User: The target is ORF5 from Enterobacterales.

Target sequence: MACIDPTQLNKLRNLLDELSDTQATNAIYFSWGNTHQQIADMRNVTPVSVRKSLEEARKKMGLNSLDSLRSVVTTRVQVHIWLACSQLSMSCLQNQ

Starting nanobody, numbered sequentially: EVQLVESGGGLVQAGGSLRLSCVASGITFGDNPLAWYRQPPGNERDWVATIDGGKTTYADSVKGRFTVSRDNAKNTLYLQMNSLEPEDTATYYCWDHVRAIWGQGTLVTVSS

Folding the sequences together gives this model.
């Protein structure tokens, strides 16, 4: 499980514009493979509040299951990272 | 260069029907989960319907009245809205869950 600083986490949350900051944070951690208990421990909250937050995120995104939530968040973040890396490579080439 | 363009909005009397379309350019929808959202005047954007892998889901407020569908050959997402109510008045937005892209929106006004 990778540690990420608050600034980078904020950029990831911006990709989840349909969610609140809390919902987005929990969804991102969930997409990384963390259980509700692990997220609760990391965020110093209860597993019940994490479960409720993830269920509300699922509903706001109109998805049938938490597995779909995990898949969508993972795919969206990975695609965005790939696009950002492609742009960085272009910037390096242009600056040389 | 990636755009989602919604159309089909307009003014309709309560009980009427409208069909919204959303055409993508610069990308192919493919298997991406797609959704409709709506933003009532002065309110937050609310989820309306999702289509993912042939499965459809709907917000409770629109179940039985709205039908979401897609035509991948035309790269188009649809929303059939029946039995429209004044509460359905909103700007309707097309959304691609993978690319995280909003369209420009199409205004639907339902008069009582």
């Amino acid at each position: 499980m990778a540690c990420i600083d608050p600034t980078q986490l904020n950029k990831l949350r911006n990709l989840l514009d349909e969610l609140s900051d809390t919902q987005a944070t929990n969804a991102i951690y969930f997409s990384w493979g963390n259980t509700h208990q692990q997220i609760a421990d990391m965020r110093n909250v209860t597993p019940v509040s994490v479960r409720k937050s993830l269920e509300e995120a699922r509903k706001k995104m109109g998805l049938n299951s938490l597995d779909s939530l995990r898949s969508v968040v993972t795919t969206r973040v990975q695609v965005h990272i790939w696009l950002a890396c492609s742009q960085l490579s272009m910037s390096c080439l242009q600056n040389q | 260069e990636v755009q989602l363009v919604e159309s089909g909005g307009g003014l309709v009397q309560a009980g009427g029907s409208l069909r919204l379309s959303c055409v993508a350019s610069g990308i192919t929808f493919g298997d991406n989960p797609l959704a409709w959202y709506r933003q009532p005047p002065g309110n937050e954007r609310d989820w309306v319907a999702t289509i993912d892998g042939g499965k459809t889901t709907y917000a409770d407020s629109v179940k039985g009245r709205f039908t979401v569908s897609r035509d991948n050959a035309k790269n188009t997402l649809y929303l059939q809205m029946n039995s429209l109510e004044p509460e359905d008045t909103a700007t309707y937005y097309c959304w691609d869950h993978v690319r995280a892209i909003w369209g420009q929106g199409t205004l639907v006004t339902v008069s009582s």

Reply: All structures and binding effects discussed here are computed predictions, and none is a measurement.

User: Would T50Y/W95H be predicted to bind less well than the starting design?

Reply: Yes, less well. In the binder, CDR2's Thr50 hydrogen-bonds to the backbone of target Gly62, and CDR3's Trp95 rests against target Glu18. The variant cannot be placed reliably, so its contacts are unknown. Tyrosine may be too bulky so near the target's backbone.

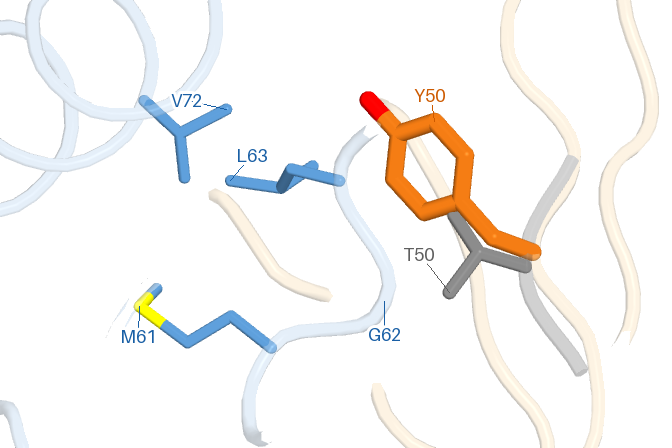
T50Y near target Met61, Gly62 and Leu63, with the old side chain gray, the new one orange and target residues blue. In every panel, a dashed line is a polar contact in that particular model; some don't hold up in repeat predictions, and the text doesn't count them.

User: Is predicted binding stronger or weaker with G30S/P33A?

Reply: Much weaker, with no dependable binding position. In CDR1, Gly30 makes no lasting contact and Pro33 only grazes target Val72. Those contacts don't explain the loss, though glycine and proline may help shape the loop.

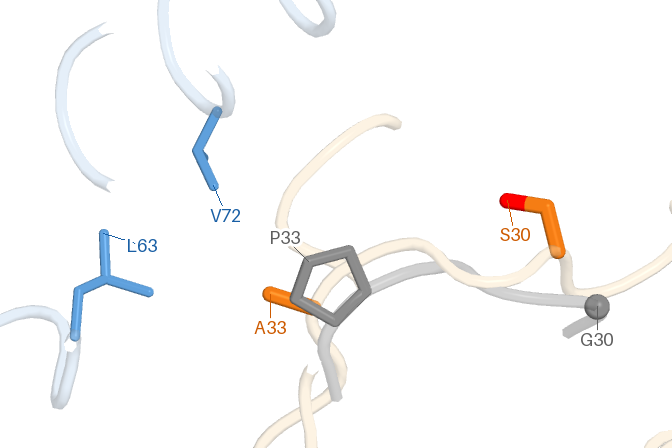
G30S/P33A with target Leu63 and Val72.

User: Summarise the expected effect of T57S/V98L.

Reply: Reduced binding. Thr57 in CDR2 hydrogen-bonds to the target's Gly62 backbone, while Val98 in CDR3 lies against target Thr75 and Val79. The new arrangement is uncertain, but leucine, which branches farther from the backbone than valine, may fit that helix surface poorly.

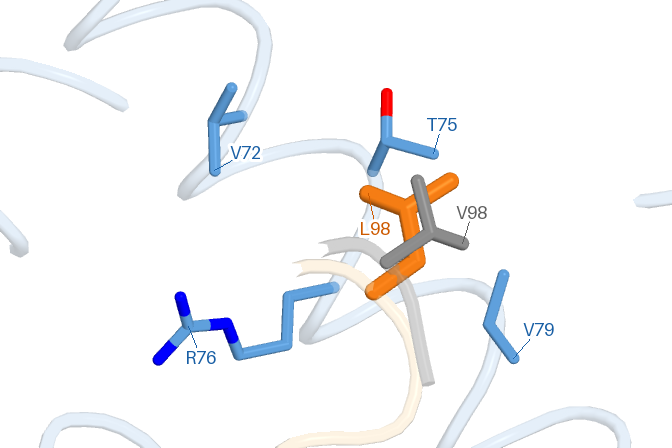
V98L beside target Val72, Thr75 and Val79.

User: Would R99S/A100V be expected to bind less well than the running best?

Reply: Yes, far less well. In CDR3, Arg99 brushes target Val79 and Leu83, and Ala100 sits against target Arg76. No reliable complex emerges; one possibility is that valine crowds a space suited to alanine's methyl group.

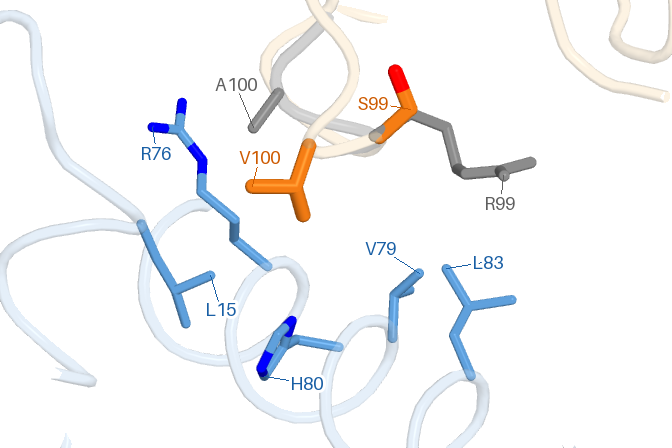
R99S/A100V near target Arg76, Val79 and Leu83.

User: Stronger or weaker for V98I/A100Q, as modelled?

Reply: Much weaker. Both mutations enlarge side chains that meet the target helix carrying Thr75, Arg76 and Val79. The variant's placement is unresolved, and the two effects cannot be separated.

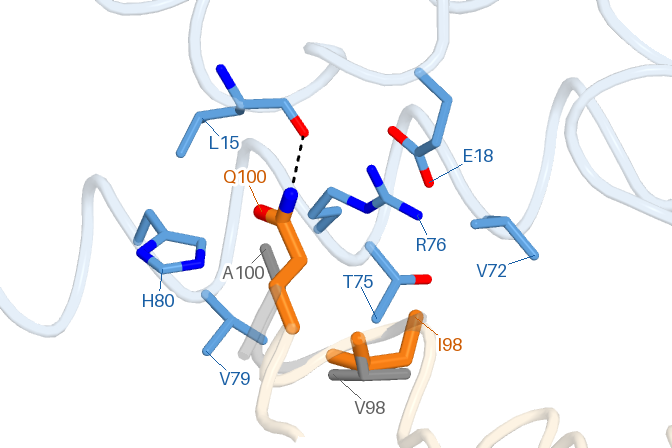
V98I/A100Q with target Thr75, Arg76 and Val79.

User: What is the predicted consequence of H97N/R99L?

Reply: Sharply reduced binding, without a trustworthy structure. His97 in CDR3 touches target Met61 and Val72 and hydrogen-bonds to Arg76 and the Met61 backbone. Asparagine may lack the ring surface to fill that spot, though the peripheral Arg99 changes too.

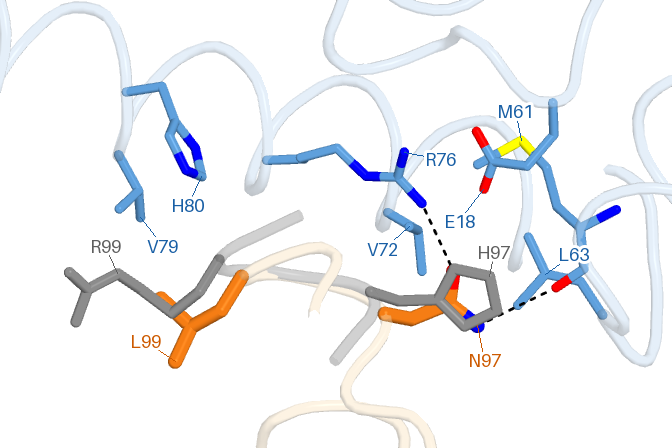
H97N/R99L near target Met61, Val72, Arg76 and Val79.

User: Does T57G/A100L bind less well in the predictions?

Reply: Yes, by a wide margin. Glycine removes the side chain at a position bonded to target Gly62, and leucine adds bulk beside target Arg76. Either could matter, and the new contacts cannot be established.

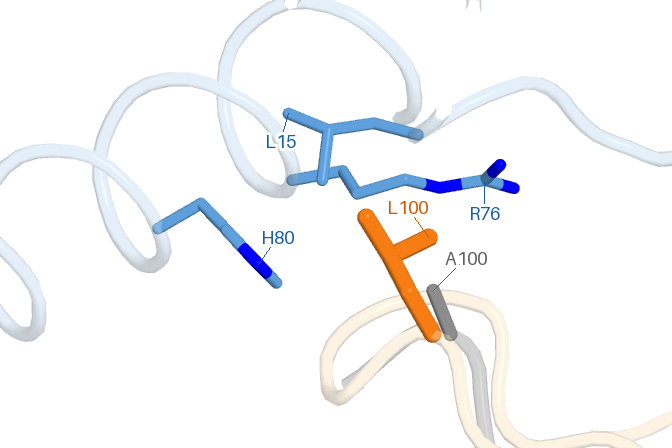
A100L, overlaid on the earlier design's pose, with target Leu15, Arg76 and His80.

User: Should T50Q/V98T bind more strongly or more weakly?

Reply: Much more weakly, by prediction, with no clear docking position. Glutamine may be too long for Thr50's place beside target Gly62, and threonine puts a hydroxyl where Val98 offers a methyl to the target's Thr75 and Val79 patch.

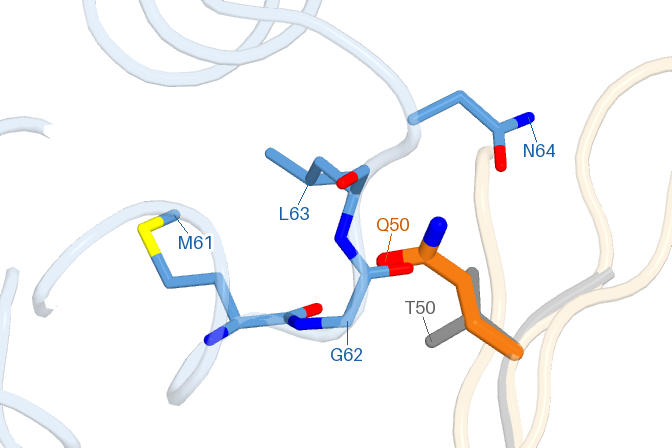
T50Q, overlaid on the earlier design's pose, near target Met61 and Gly62.

User: Sum up the computed effect of T50N/R99M.

Reply: Enhanced binding, so this becomes the running best. Asn50 hydrogen-bonds to the target backbone at Met61 as well as Gly62, a job that suits a short amide. Met99 bonds through its own backbone to target His80, where Arg99 only skimmed the helix.

Elsewhere, binder Glu44 gains a salt bridge to target Lys60, and Ala100 reaches target Leu15. His97 loses its Val72 contact and its bonds to Met61 and Arg76, apart from the one its backbone makes to Arg76. Neither mutation can take sole credit.

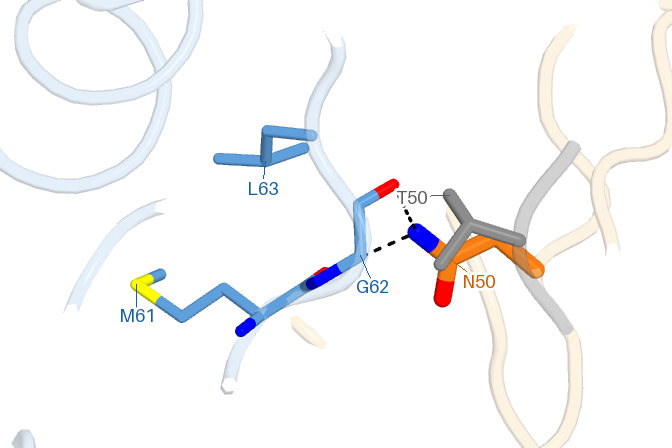
T50N with target Met61, Gly62 and Leu63.

User: Would W95V/M99N be predicted to bind less well than this running best?

Reply: Yes, far less well. Trp95 now both touches and hydrogen-bonds to target Glu18, and valine has no side-chain donor. Asparagine could in principle keep Met99's backbone bond to target His80, but the model is too uncertain to tell.

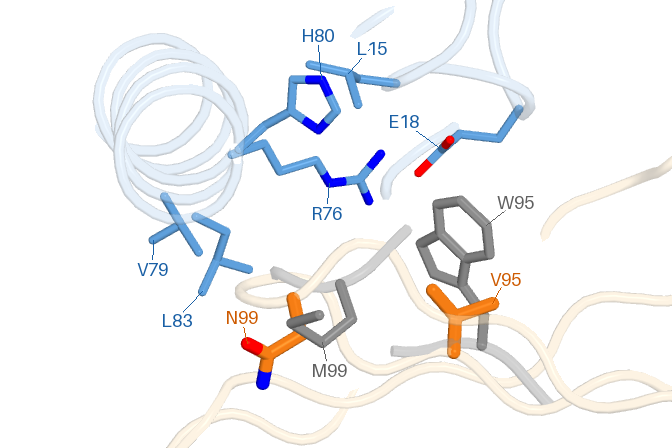
W95V/M99N near target Glu18, Val79 and His80.

User: Is H97N/A100T expected to be stronger or weaker?

Reply: Much weaker, and its position is undetermined. His97 bonds to target Arg76 through its backbone, so that bond alone doesn't explain the drop. Losing the ring may matter, as may enlarging Ala100 against target Leu15 and Arg76.

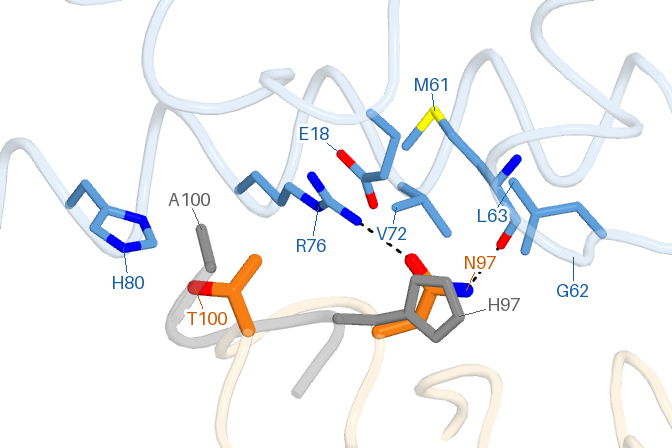
H97N/A100T with target Met61, Val72 and Arg76.

User: How does N50I/M99E affect modelled binding?

Reply: It greatly reduces it, leaving no credible arrangement. Isoleucine cannot reproduce the amide's bonds to the target backbone at Met61 and Gly62. Glutamate also brings a charge near the hydrophobic target residues Val79 and Leu83, which may add to the cost.

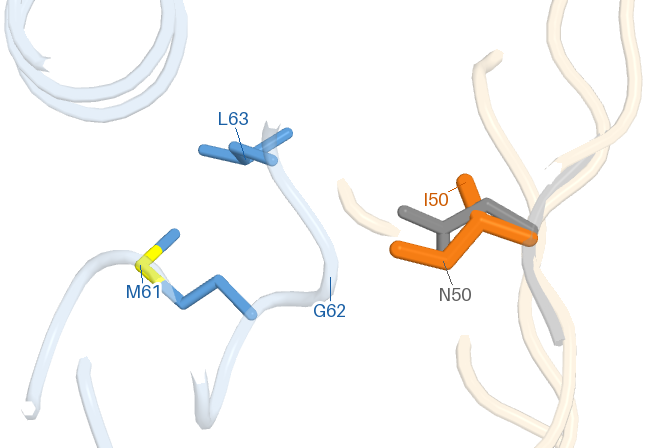
N50I, overlaid on the earlier design's pose, beside target Met61 and Gly62.

User: Is W95L/A100S predicted to bind less well?

Reply: Yes, less well. Leu95 only grazes target Glu18 and Arg76, giving up tryptophan's hydrogen bond, and framework Trp102 loses its bond to target Asp17. Ser100 stays against Arg76 and bonds to the target's Leu15 backbone, while His97 regains a bond to Arg76. Those gains apparently fail to compensate.

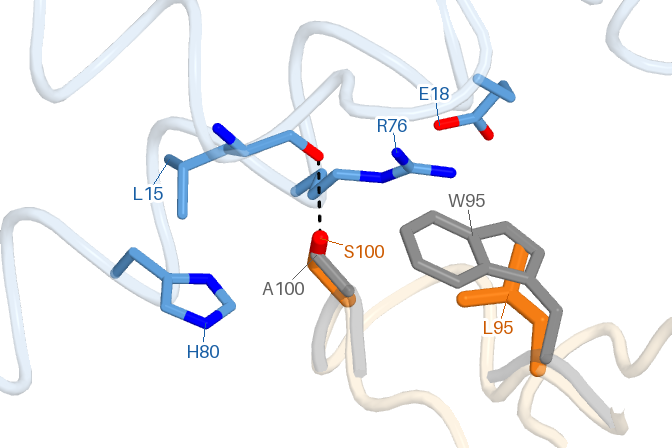
W95L/A100S with target Leu15, Glu18 and Arg76.

User: Stronger or weaker predicted binding for M99T/A100K?

Reply: Much weaker, with no reliable placement. Lysine puts a long, positive side chain where alanine nestles against target Leu15 and the positive Arg76, so crowding or repulsion is plausible. Threonine's effect on the backbone bond to target His80 is unknown.

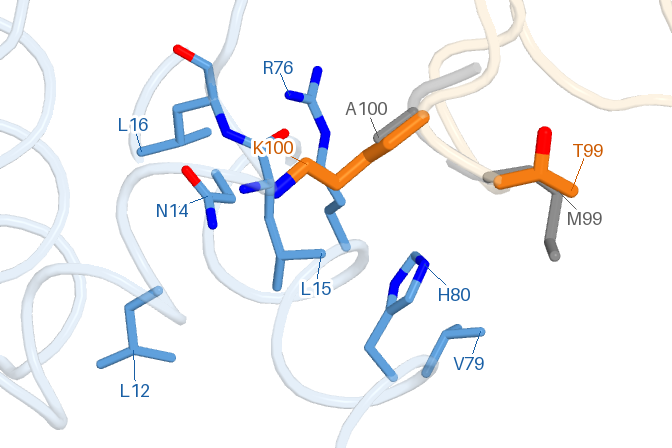
M99T/A100K, overlaid on the earlier design's pose, near target Leu15, Arg76 and His80.

User: Summarise what T57V/W95I is expected to do.

Reply: Reduced binding. Thr57 is by now only lightly touching target Gly62 and Asn64, and Val57 just brushes Gly62. Ile95 loses the hydrogen bond to target Glu18, and Trp102 again lets go of target Asp17. Binder Arg45 gains a salt bridge to Asp17 and His97 a bond to target Arg76, seemingly without making up the difference.

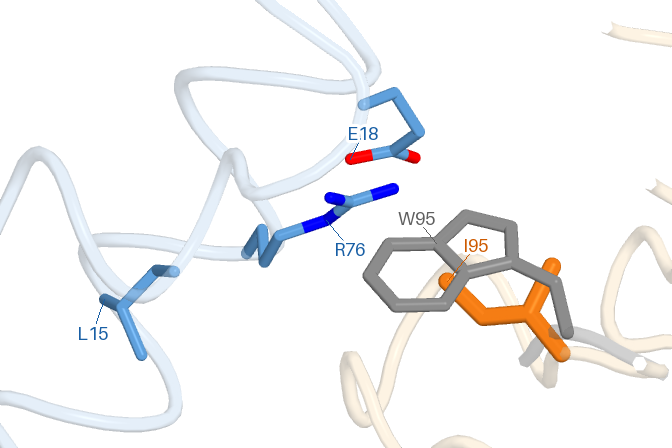
W95I beside target Leu15, Glu18 and Arg76.

User: Would W95H/V98I be computed to bind less well than the running best?

Reply: No, it would bind better, and both mutations carry forward. His95 makes only slight contact with target Glu18 and Arg76, but Trp102 keeps its bond to target Asp17. Ile98 leans on target Thr75, where Val98 met Val79. Asn50 settles against target Gly62 and His97 recovers its bond to the Met61 backbone, while the Glu44 salt bridge and Ala100's Leu15 contact disappear.

Tryptophan's bond to Glu18 therefore looks dispensable. Each mutation also appeared in a weaker design, so its partner or background seems to matter.

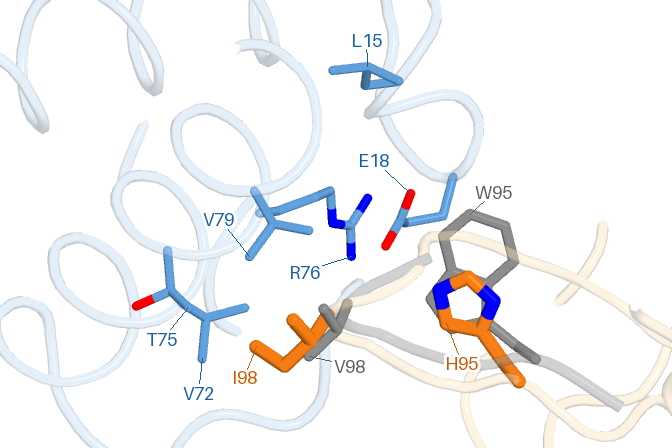
W95H/V98I with target Glu18, Thr75 and Val79.

User: Is T57S/H97Y stronger or weaker in the predictions?

Reply: Stronger, making it the running best. Ser57 hydrogen-bonds to target Asn64, where threonine merely grazed Gly62. Tyr97 keeps histidine's contacts with target Met61 and Arg76 and adds Val72, plausibly because its larger ring spans that hydrophobic patch. His95 gains a bond to target Glu18, while Asn50 loses its Met61 bond and its snug fit against Gly62. The gain belongs to the pair.

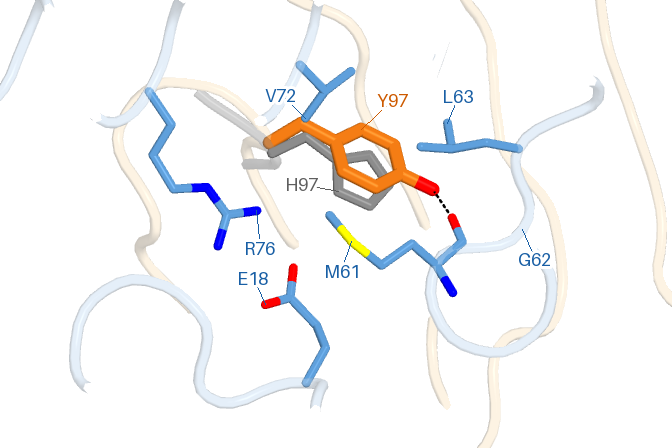
H97Y among target Met61, Val72 and Arg76.

User: Which design is best overall?

Reply: The one carrying T50N/T57S/W95H/H97Y/V98I/R99M. It is predicted to bind far better than the start, with a confidently modelled interface.

Final sequence: EVQLVESGGGLVQAGGSLRLSCVASGITFGDNPLAWYRQPPGNERDWVANIDGGKTSYADSVKGRFTVSRDNAKNTLYLQMNSLEPEDTATYYCHDYIMAIWGQGTLVTVSS

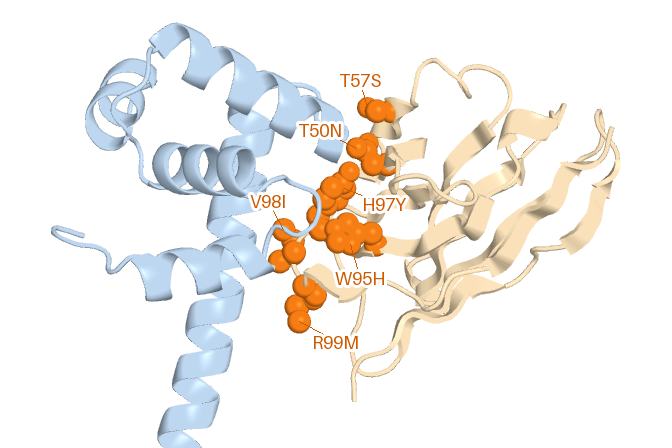
The final complex, with the target pale blue, the binder pale orange and side chains that differ from the start as orange spheres.

User: What does this target want from a binder?

Reply: In CDR3, the predictions favor a ring at 97, with tyrosine covering target Met61 and Val72, and isoleucine at 98 against target Thr75 and Val79. They favor histidine at 95 bonding to target Glu18, methionine at 99 with its backbone bonded to target His80, and a small alanine at 100 beside target Arg76.

In CDR2, they favor short polar side chains: Asn50 for the target's Gly62 backbone and Ser57 for its Asn64. The framework contributes too, with Tyr37 meeting target Glu18 and Lys60, Trp47 covering Met61 and Gly62, and Trp102 engaging Asp17 and Glu18.

The predictions disfavor long or hydrophobic residues at 50, aliphatic ones at 95, asparagine at 97, anything larger than alanine at 100, and replacing Gly30 and Pro33 together. Because every design pairs two mutations, these single-position preferences remain inferences.